A nanobody against an HTH cro/C1-type protein from Blautia

The starting design is a 116-residue nanobody that rests all three of its CDR loops against a largely helical target, an HTH cro/C1-type domain-containing protein from Blautia. All structures and binding effects described here are computed predictions and may be mistaken.

Target sequence: MNISDFPNNLRVLRTARGYTQAYMGHKLHIQRQSYCNYENGQRSPSLEITSSIAEILGVDLNTLITAKLPADVLTKEDLAVLEDYLSLPPKAQADIRLQIEQLKMNSAES

Starting nanobody, numbered sequentially along the chain: EVKLVESGGGLVQPGGSLRLSCAASGSIFRPLVMGWYRQTPGKQRDLVADIHVDGIAFYGDSVKGRFTISRDNTKNTVYLQMNSLKPEDTAVYYCYGEGLTGTQYWGQGTQVTVSS

Predicted structure:
């Protein structure tokens, strides 16, 4: 088992869900900085906390621990776009989703 | 660039109330979380309260039931209503924001002093 993969798995899965580190801390009933230290590899969570993280992220515990997710599956630019989208009102989010769907259909025609 | 600007601090008697405001200005805003930390000299900043863009709020234990945080997303502004103030609430209050990547934004701080 490569323990160094676990902090990266946390970061990739959390950001893919659109969760902030503060949100994870609140759901786990720990300080935001304590959660941040799990992602930085400075502290290992207990089995109980790790199981709670798996539930919050919607993955099974074995996947969370053993996955080898690429560190750059989402680029910095991808994360910036996601953050912009999440900060918009729901109506604007819906409009963007419709535009994305239209562009996908146009691309399929070529 | 996000800039956080606090207002509303000051001197108040025990049992009194204050309302803090913090507006994100400039090219707005990515803080999916906005809120307040406070700091007394020689101590680390402690979470007072924060609130997500969806309106879900969290409070530190020492202020729960006395303080209320709210957020106006159309103005990108967060408010902290502080009631039943105690001398222990005396601190510099910092507006705080956090984005998806873990980027933190901090205001300059505003002094709140509770004394008779």

In CDR1, the binder's F29 and L32 lie against the end of a target helix, around L86 and S87, while its V33 meets target T20 and A22. CDR2 faces target Y23 and H26, with binder D50 hydrogen-bonded to the histidine. In CDR3, binder E98 forms a salt bridge with target R32 and hydrogen bonds to the backbone of target Q21 and A22. Binder L100 sits between a target loop and a helix. Each variant is made from, and compared with, the best design so far, called the working design.

The first mutation is L100R. The leucine's side chain contacts target G18, Y19, L82 and E83, and its backbone hydrogen-bonds to target R14 and E83. In the prediction, L100R seems to hurt binding badly. The variant cannot be placed reliably on the target. A long, charged side chain is probably a poor substitute in this partly hydrophobic niche.

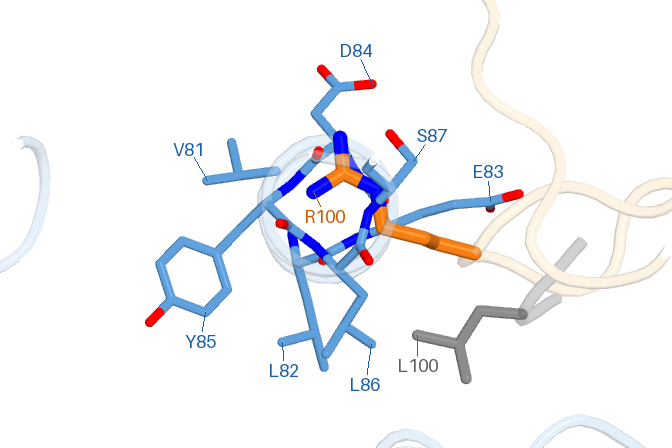
L100R laid onto the earlier design's pose near target L82, E83 and L86, with the old side chain gray, the new one orange and the target's residues blue. Only one of the repeated predictions is pictured each time, with dashes for its possible hydrogen bonds; a bond that most other predictions lack is treated as absent in the text.

F58L removes a CDR2 ring that rests against target H26. Versus the working design, the variant is predicted to be a much weaker binder. No dependable pose emerges. Leucine is still hydrophobic, so the loss may reflect a need for phenylalanine's reach or flat face beside the histidine.

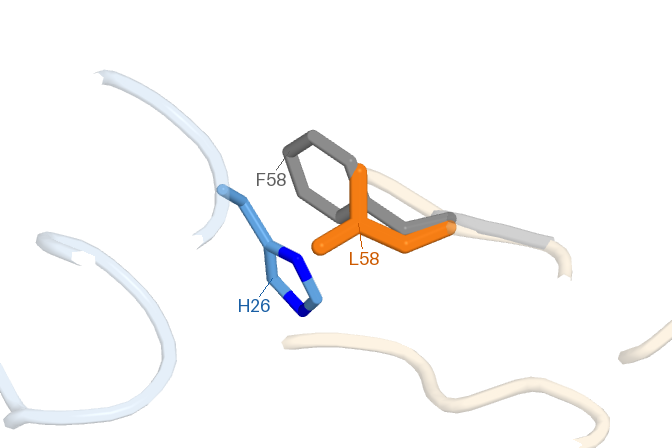
F58L laid onto the earlier design's pose, beside target H26.

V33M lengthens the CDR1 side chain that touches target T20 and A22. After V33M, the binder is predicted to bind tighter, and the variant becomes the working design. Methionine keeps target A22 and reaches Y23 in place of T20, although binder E98 no longer leans on target A22, nor binder T101 on target L79. The flexible chain plausibly extends to an aromatic surface that valine cannot reach.

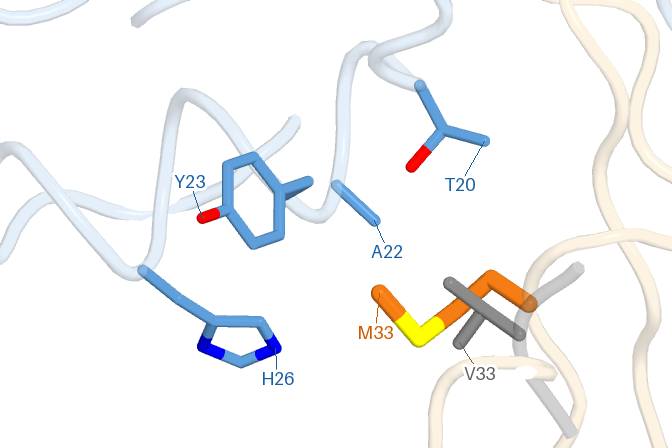
V33M with target T20, A22, Y23 and H26.

L100R is tried again, now alongside M33, replacing a leucine that still contacts target G18, Y19, L82 and E83. As a result, predicted affinity decreases. This time there is a pose, in which arginine lies against target T15 and hydrogen-bonds to its backbone. It keeps its own backbone bond to target R14 but loses leucine's other contacts, and binder L32 and V53 part from the target helix ending at S87. New contacts around target G18 and T20 apparently do not compensate.

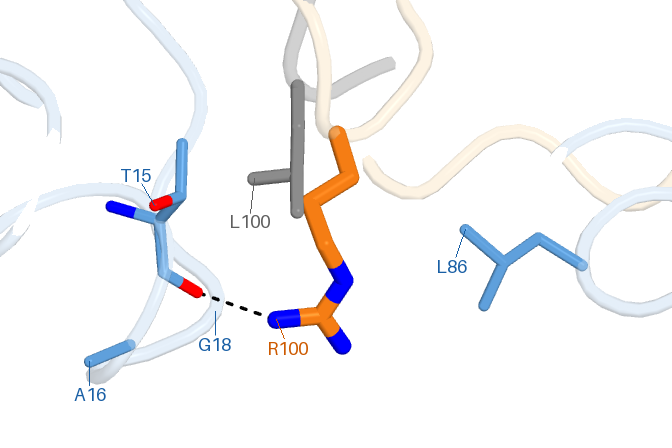
L100R, with the old binder laid onto the new pose, near target T15, G18 and L86.

G102R adds a large side chain where CDR3 only grazes target Q21 and R32. This mutation seems, by computation, to hurt binding severely. The model finds no convincing placement. Crowding is a possible cause, as is repulsion from target R32.

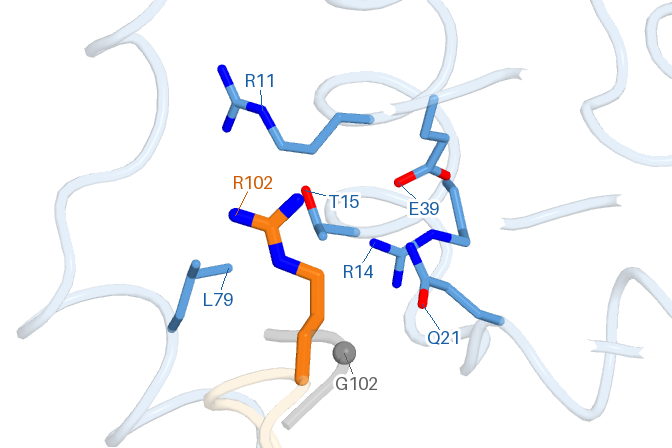
G102R laid onto the earlier design's pose, near target R11, R14, Q21 and E39.

V53I enlarges a CDR2 residue that touches target S87. Against the working design, the variant is probably about as good a binder in the model, and valine stays. Isoleucine touches the same serine while binder L32 loses it, so the extra carbon appears to add nothing overall.

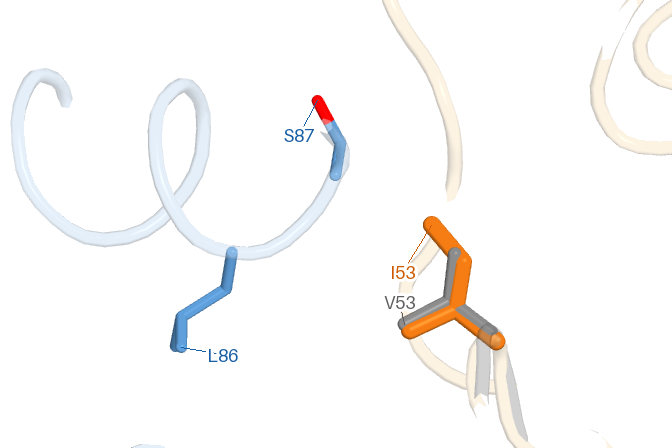
V53I beside target L86 and S87.

L100Y puts a ring in place of the leucine that fits against target G18, Y19, L82 and E83. After L100Y, the binder is expected to bind far more loosely. The backbone bonds to target R14 and E83 survive, but the side chain now rests only on target L79. Binder M33 and H52 gain contacts, while binder L32 leaves target L86 and S87. Tyrosine is probably too bulky for the niche.

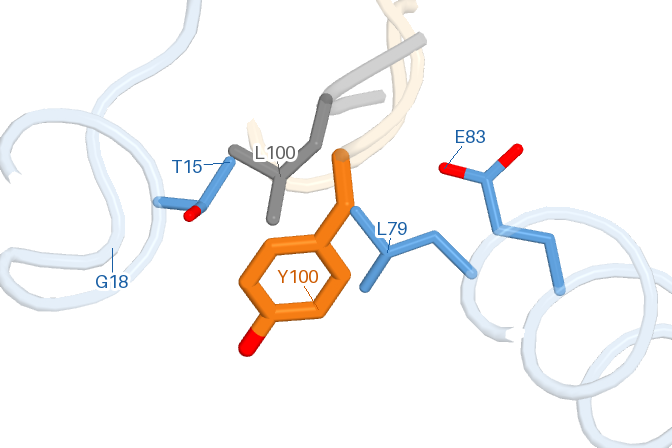
L100Y, with the old binder laid onto the new pose, near target G18, L79 and E83.

L100F replaces the same leucine, with the same contacts, by a ring that has no hydroxyl. Computed affinity falls sharply as a result. Phenylalanine keeps the backbone bonds and touches target L79, L82 and E83, but misses G18 and Y19. The pose shifts, separating binder L32 and V53 from the end of that target helix. Since even a purely hydrophobic ring fares poorly, size and shape seem to matter here.

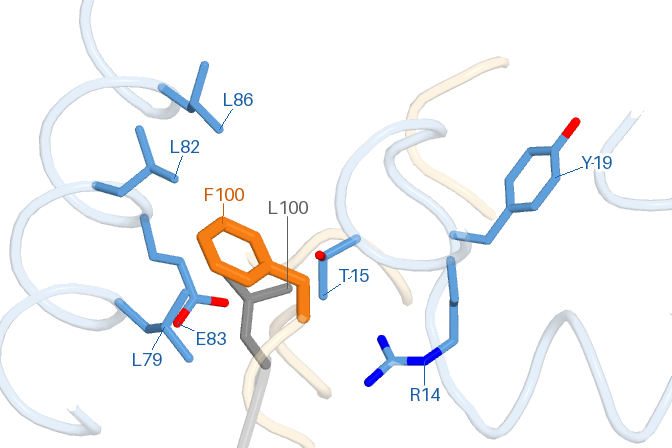
L100F among target R14, Y19, L79, L82 and E83.

H52Y changes a CDR2 histidine that, in the working design, only brushes target G18. The prediction suggests that H52Y helps binding, and it is carried forward with M33. Tyrosine hydrogen-bonds to the backbone of target G18 and lies against target Y23. Binder M33 gains target T20 and binder L100 gains target T15, though binder L32 loses target S87. The longer aromatic side chain probably bridges the target's loop and helix better than histidine does.

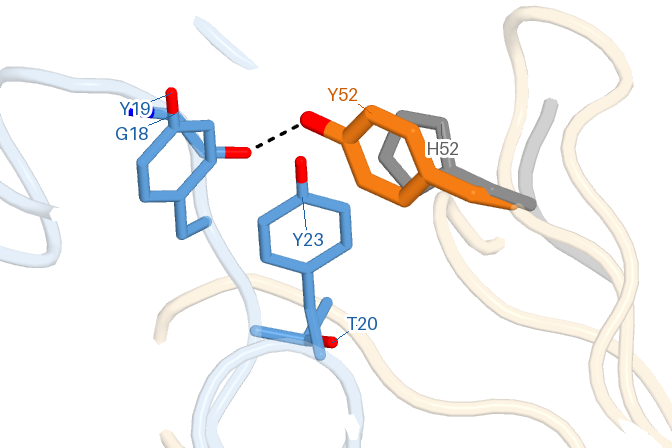
H52Y with target G18, Y19, T20 and Y23.

R30L, V53I and G102H are made together. Binder R30 touches target S87 and bonds to it through the backbone, binder V53 skims target L86 and S87, and the backbone of binder G102 bonds to target R32. Versus the working design, this variant is predicted to be far weaker. It has no trustworthy pose. V53I alone was neutral earlier, which casts suspicion on the other two without separating them.

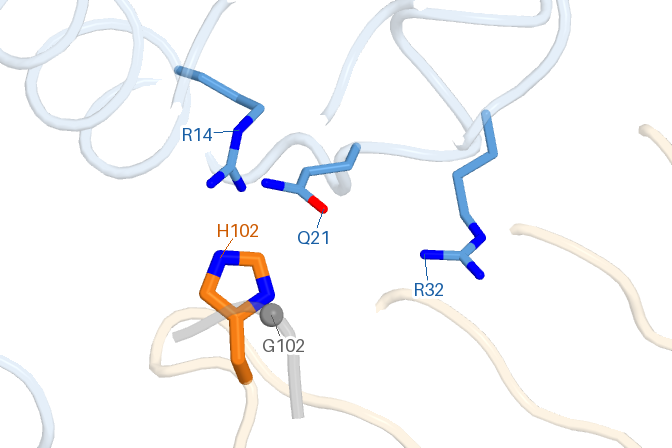
G102H near target R14, Q21 and R32.

Another variant combines D50E, Y52T and L100E. Binder D50 bonds to target H26, binder Y52 spans target G18 and Y23, and binder L100 fills its niche, which now includes target T15. After these mutations, the binder is predicted to hold much more loosely. Its position is unresolved. Losing the ring, lengthening the aspartate and placing an acid near target E83 could each contribute.

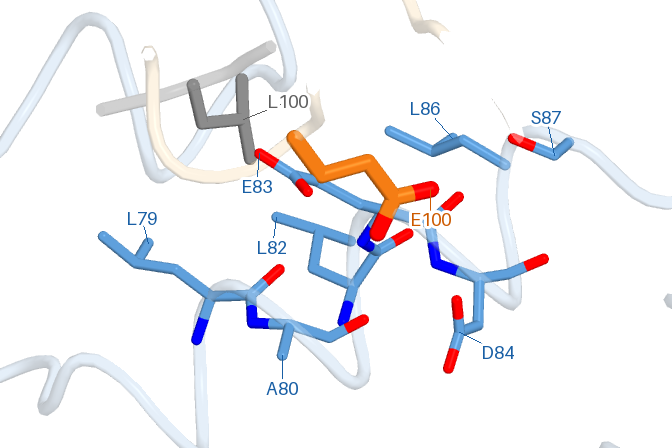
L100E laid onto the earlier design's pose, near target L82, E83 and D84.

T101S trims a CDR3 residue in marginal contact with target E83. With this mutation, predicted affinity roughly holds, and threonine is retained. Serine makes no lasting target contact, suggesting that the lost methyl group contributes little.

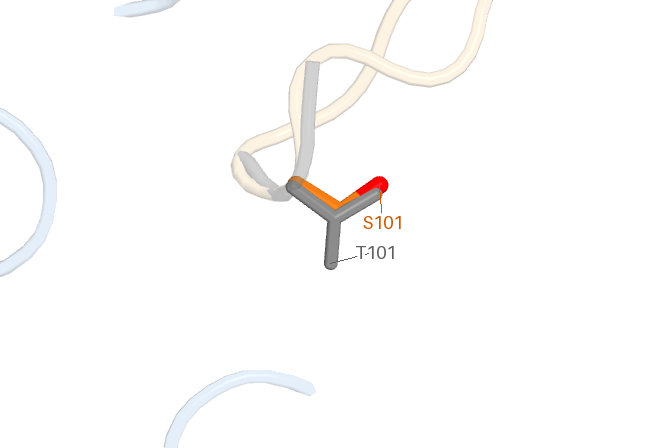
T101S, with no target residue close enough to be drawn.

R30K exchanges the CDR1 arginine, which touches and backbone-bonds to target S87, for another basic residue. The change seems binding-neutral in the prediction and is not adopted. Lysine still touches the serine but lacks the hydrogen bond, which therefore appears dispensable.

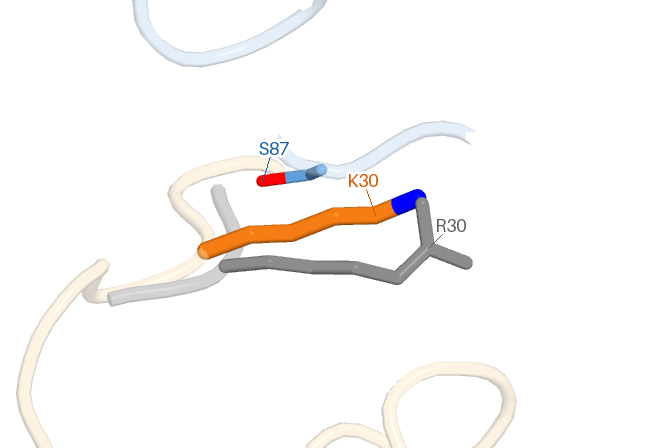
R30K beside target S87.

M33I, Y52F and G99T come as a set. Binder M33 covers target T20, A22 and Y23, binder Y52 bonds to target G18 and meets Y23, and binder G99 lightly touches target T20 and E83. Compared with the working design, this is expected to be a much weaker binder. No reliable pose is found. Phenylalanine lacks tyrosine's hydroxyl, and the other two mutations introduce branching next to the backbone, but the blame cannot be divided.

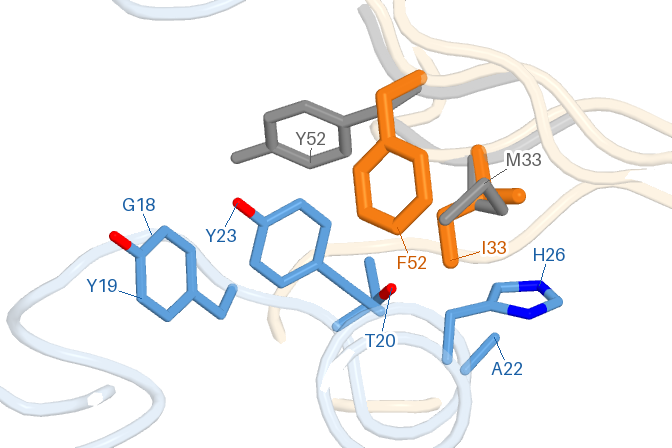
Y52F and M33I laid onto the earlier design's pose, near target G18, T20, A22 and Y23.

M33L alone replaces the methionine lying across target T20, A22 and Y23. After M33L, the binder likely binds more loosely, according to the model. Leucine keeps target A22 and Y23, but both it and binder L32 lose target T20, while binder E98 regains target A22. Together with the valine comparison, this suggests that an unbranched chain follows the surface best.

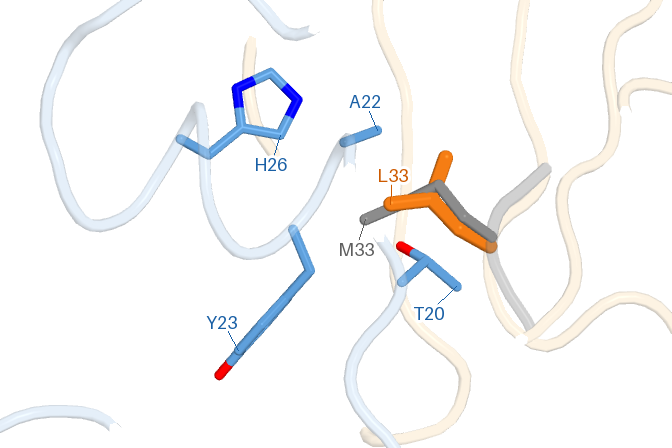
M33L with target T20, A22, Y23 and H26.

Y52I removes the ring that rests on target Y23 and bonds to the backbone of target G18. As a result, predicted affinity drops steeply. Isoleucine makes only faint contact with target Y23 and cannot supply the bond. Hydrophobicity alone appears insufficient at this position.

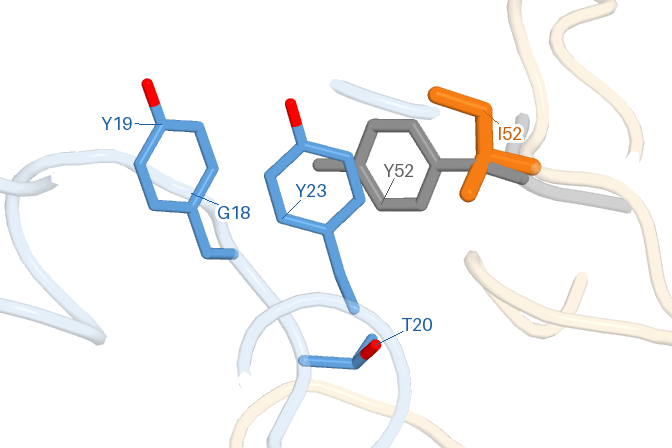
Y52I near target G18, Y19, T20 and Y23.

I28T, I56T and G99N introduce polar side chains together. Binder I28 has no persistent target contact, binder I56 grazes target Y23, and binder G99 grazes target T20 and E83. By prediction, the combination seems to help binding, and all three are kept. Neither threonine holds a target contact, and asparagine touches the same residues as glycine, just as lightly. Binder V53 gains target L86, while binder L32 loses target T20. These contacts do not explain the gain, and no single mutation can be credited.

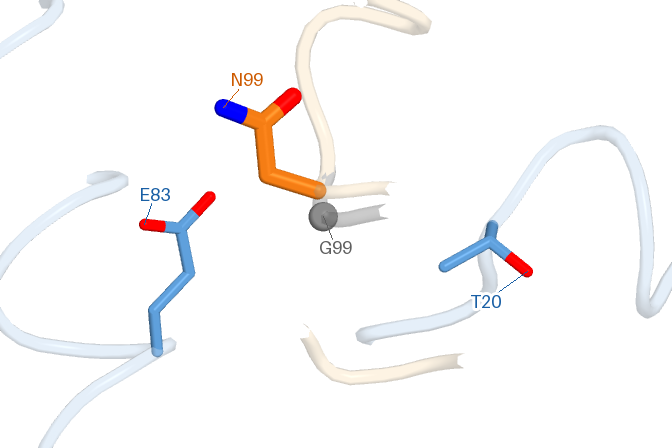
G99N near target T20 and E83.

This variant is the best overall. It carries I28T, V33M, H52Y, I56T and G99N, has a confidently modelled interface, and is predicted to bind far better than the starting design.

Final nanobody: EVKLVESGGGLVQPGGSLRLSCAASGSTFRPLMMGWYRQTPGKQRDLVADIYVDGTAFYGDSVKGRFTISRDNTKNTVYLQMNSLKPEDTAVYYCYGENLTGTQYWGQGTQVTVSS

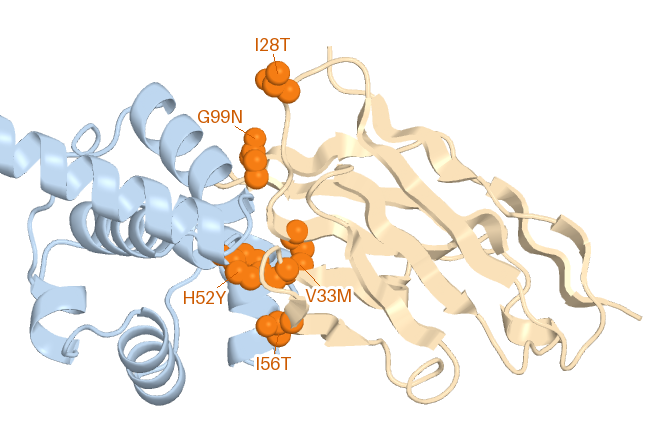
The whole final complex, with the target pale blue, the binder pale orange and the side chains that differ from the start as orange spheres.

For this target, the predictions favor close-fitting side chains around the G18 to T20 loop and the helices beside it. Binder position 100 prefers leucine, which contacts target T15, G18, Y19, L79, L82 and E83 while its backbone bonds to target R14 and E83. Binder position 33 prefers flexible methionine across target T20, A22 and Y23. Position 52 prefers tyrosine, offering a ring to target Y23 and a hydrogen bond to the G18 backbone, and position 58 prefers phenylalanine beside target Y23 and H26. Binder D50 and E98 retain their polar pairings with target H26 and R32, although neither is tested alone.

The predictions argue against arginine or aromatic rings at binder position 100, leucine at 33 or 58, isoleucine at 52, and arginine in place of G102. Conservative changes at binder positions 30, 53 and 101 are tolerated without predicted gain, and the polar set T28, T56 and N99 is favored as a group.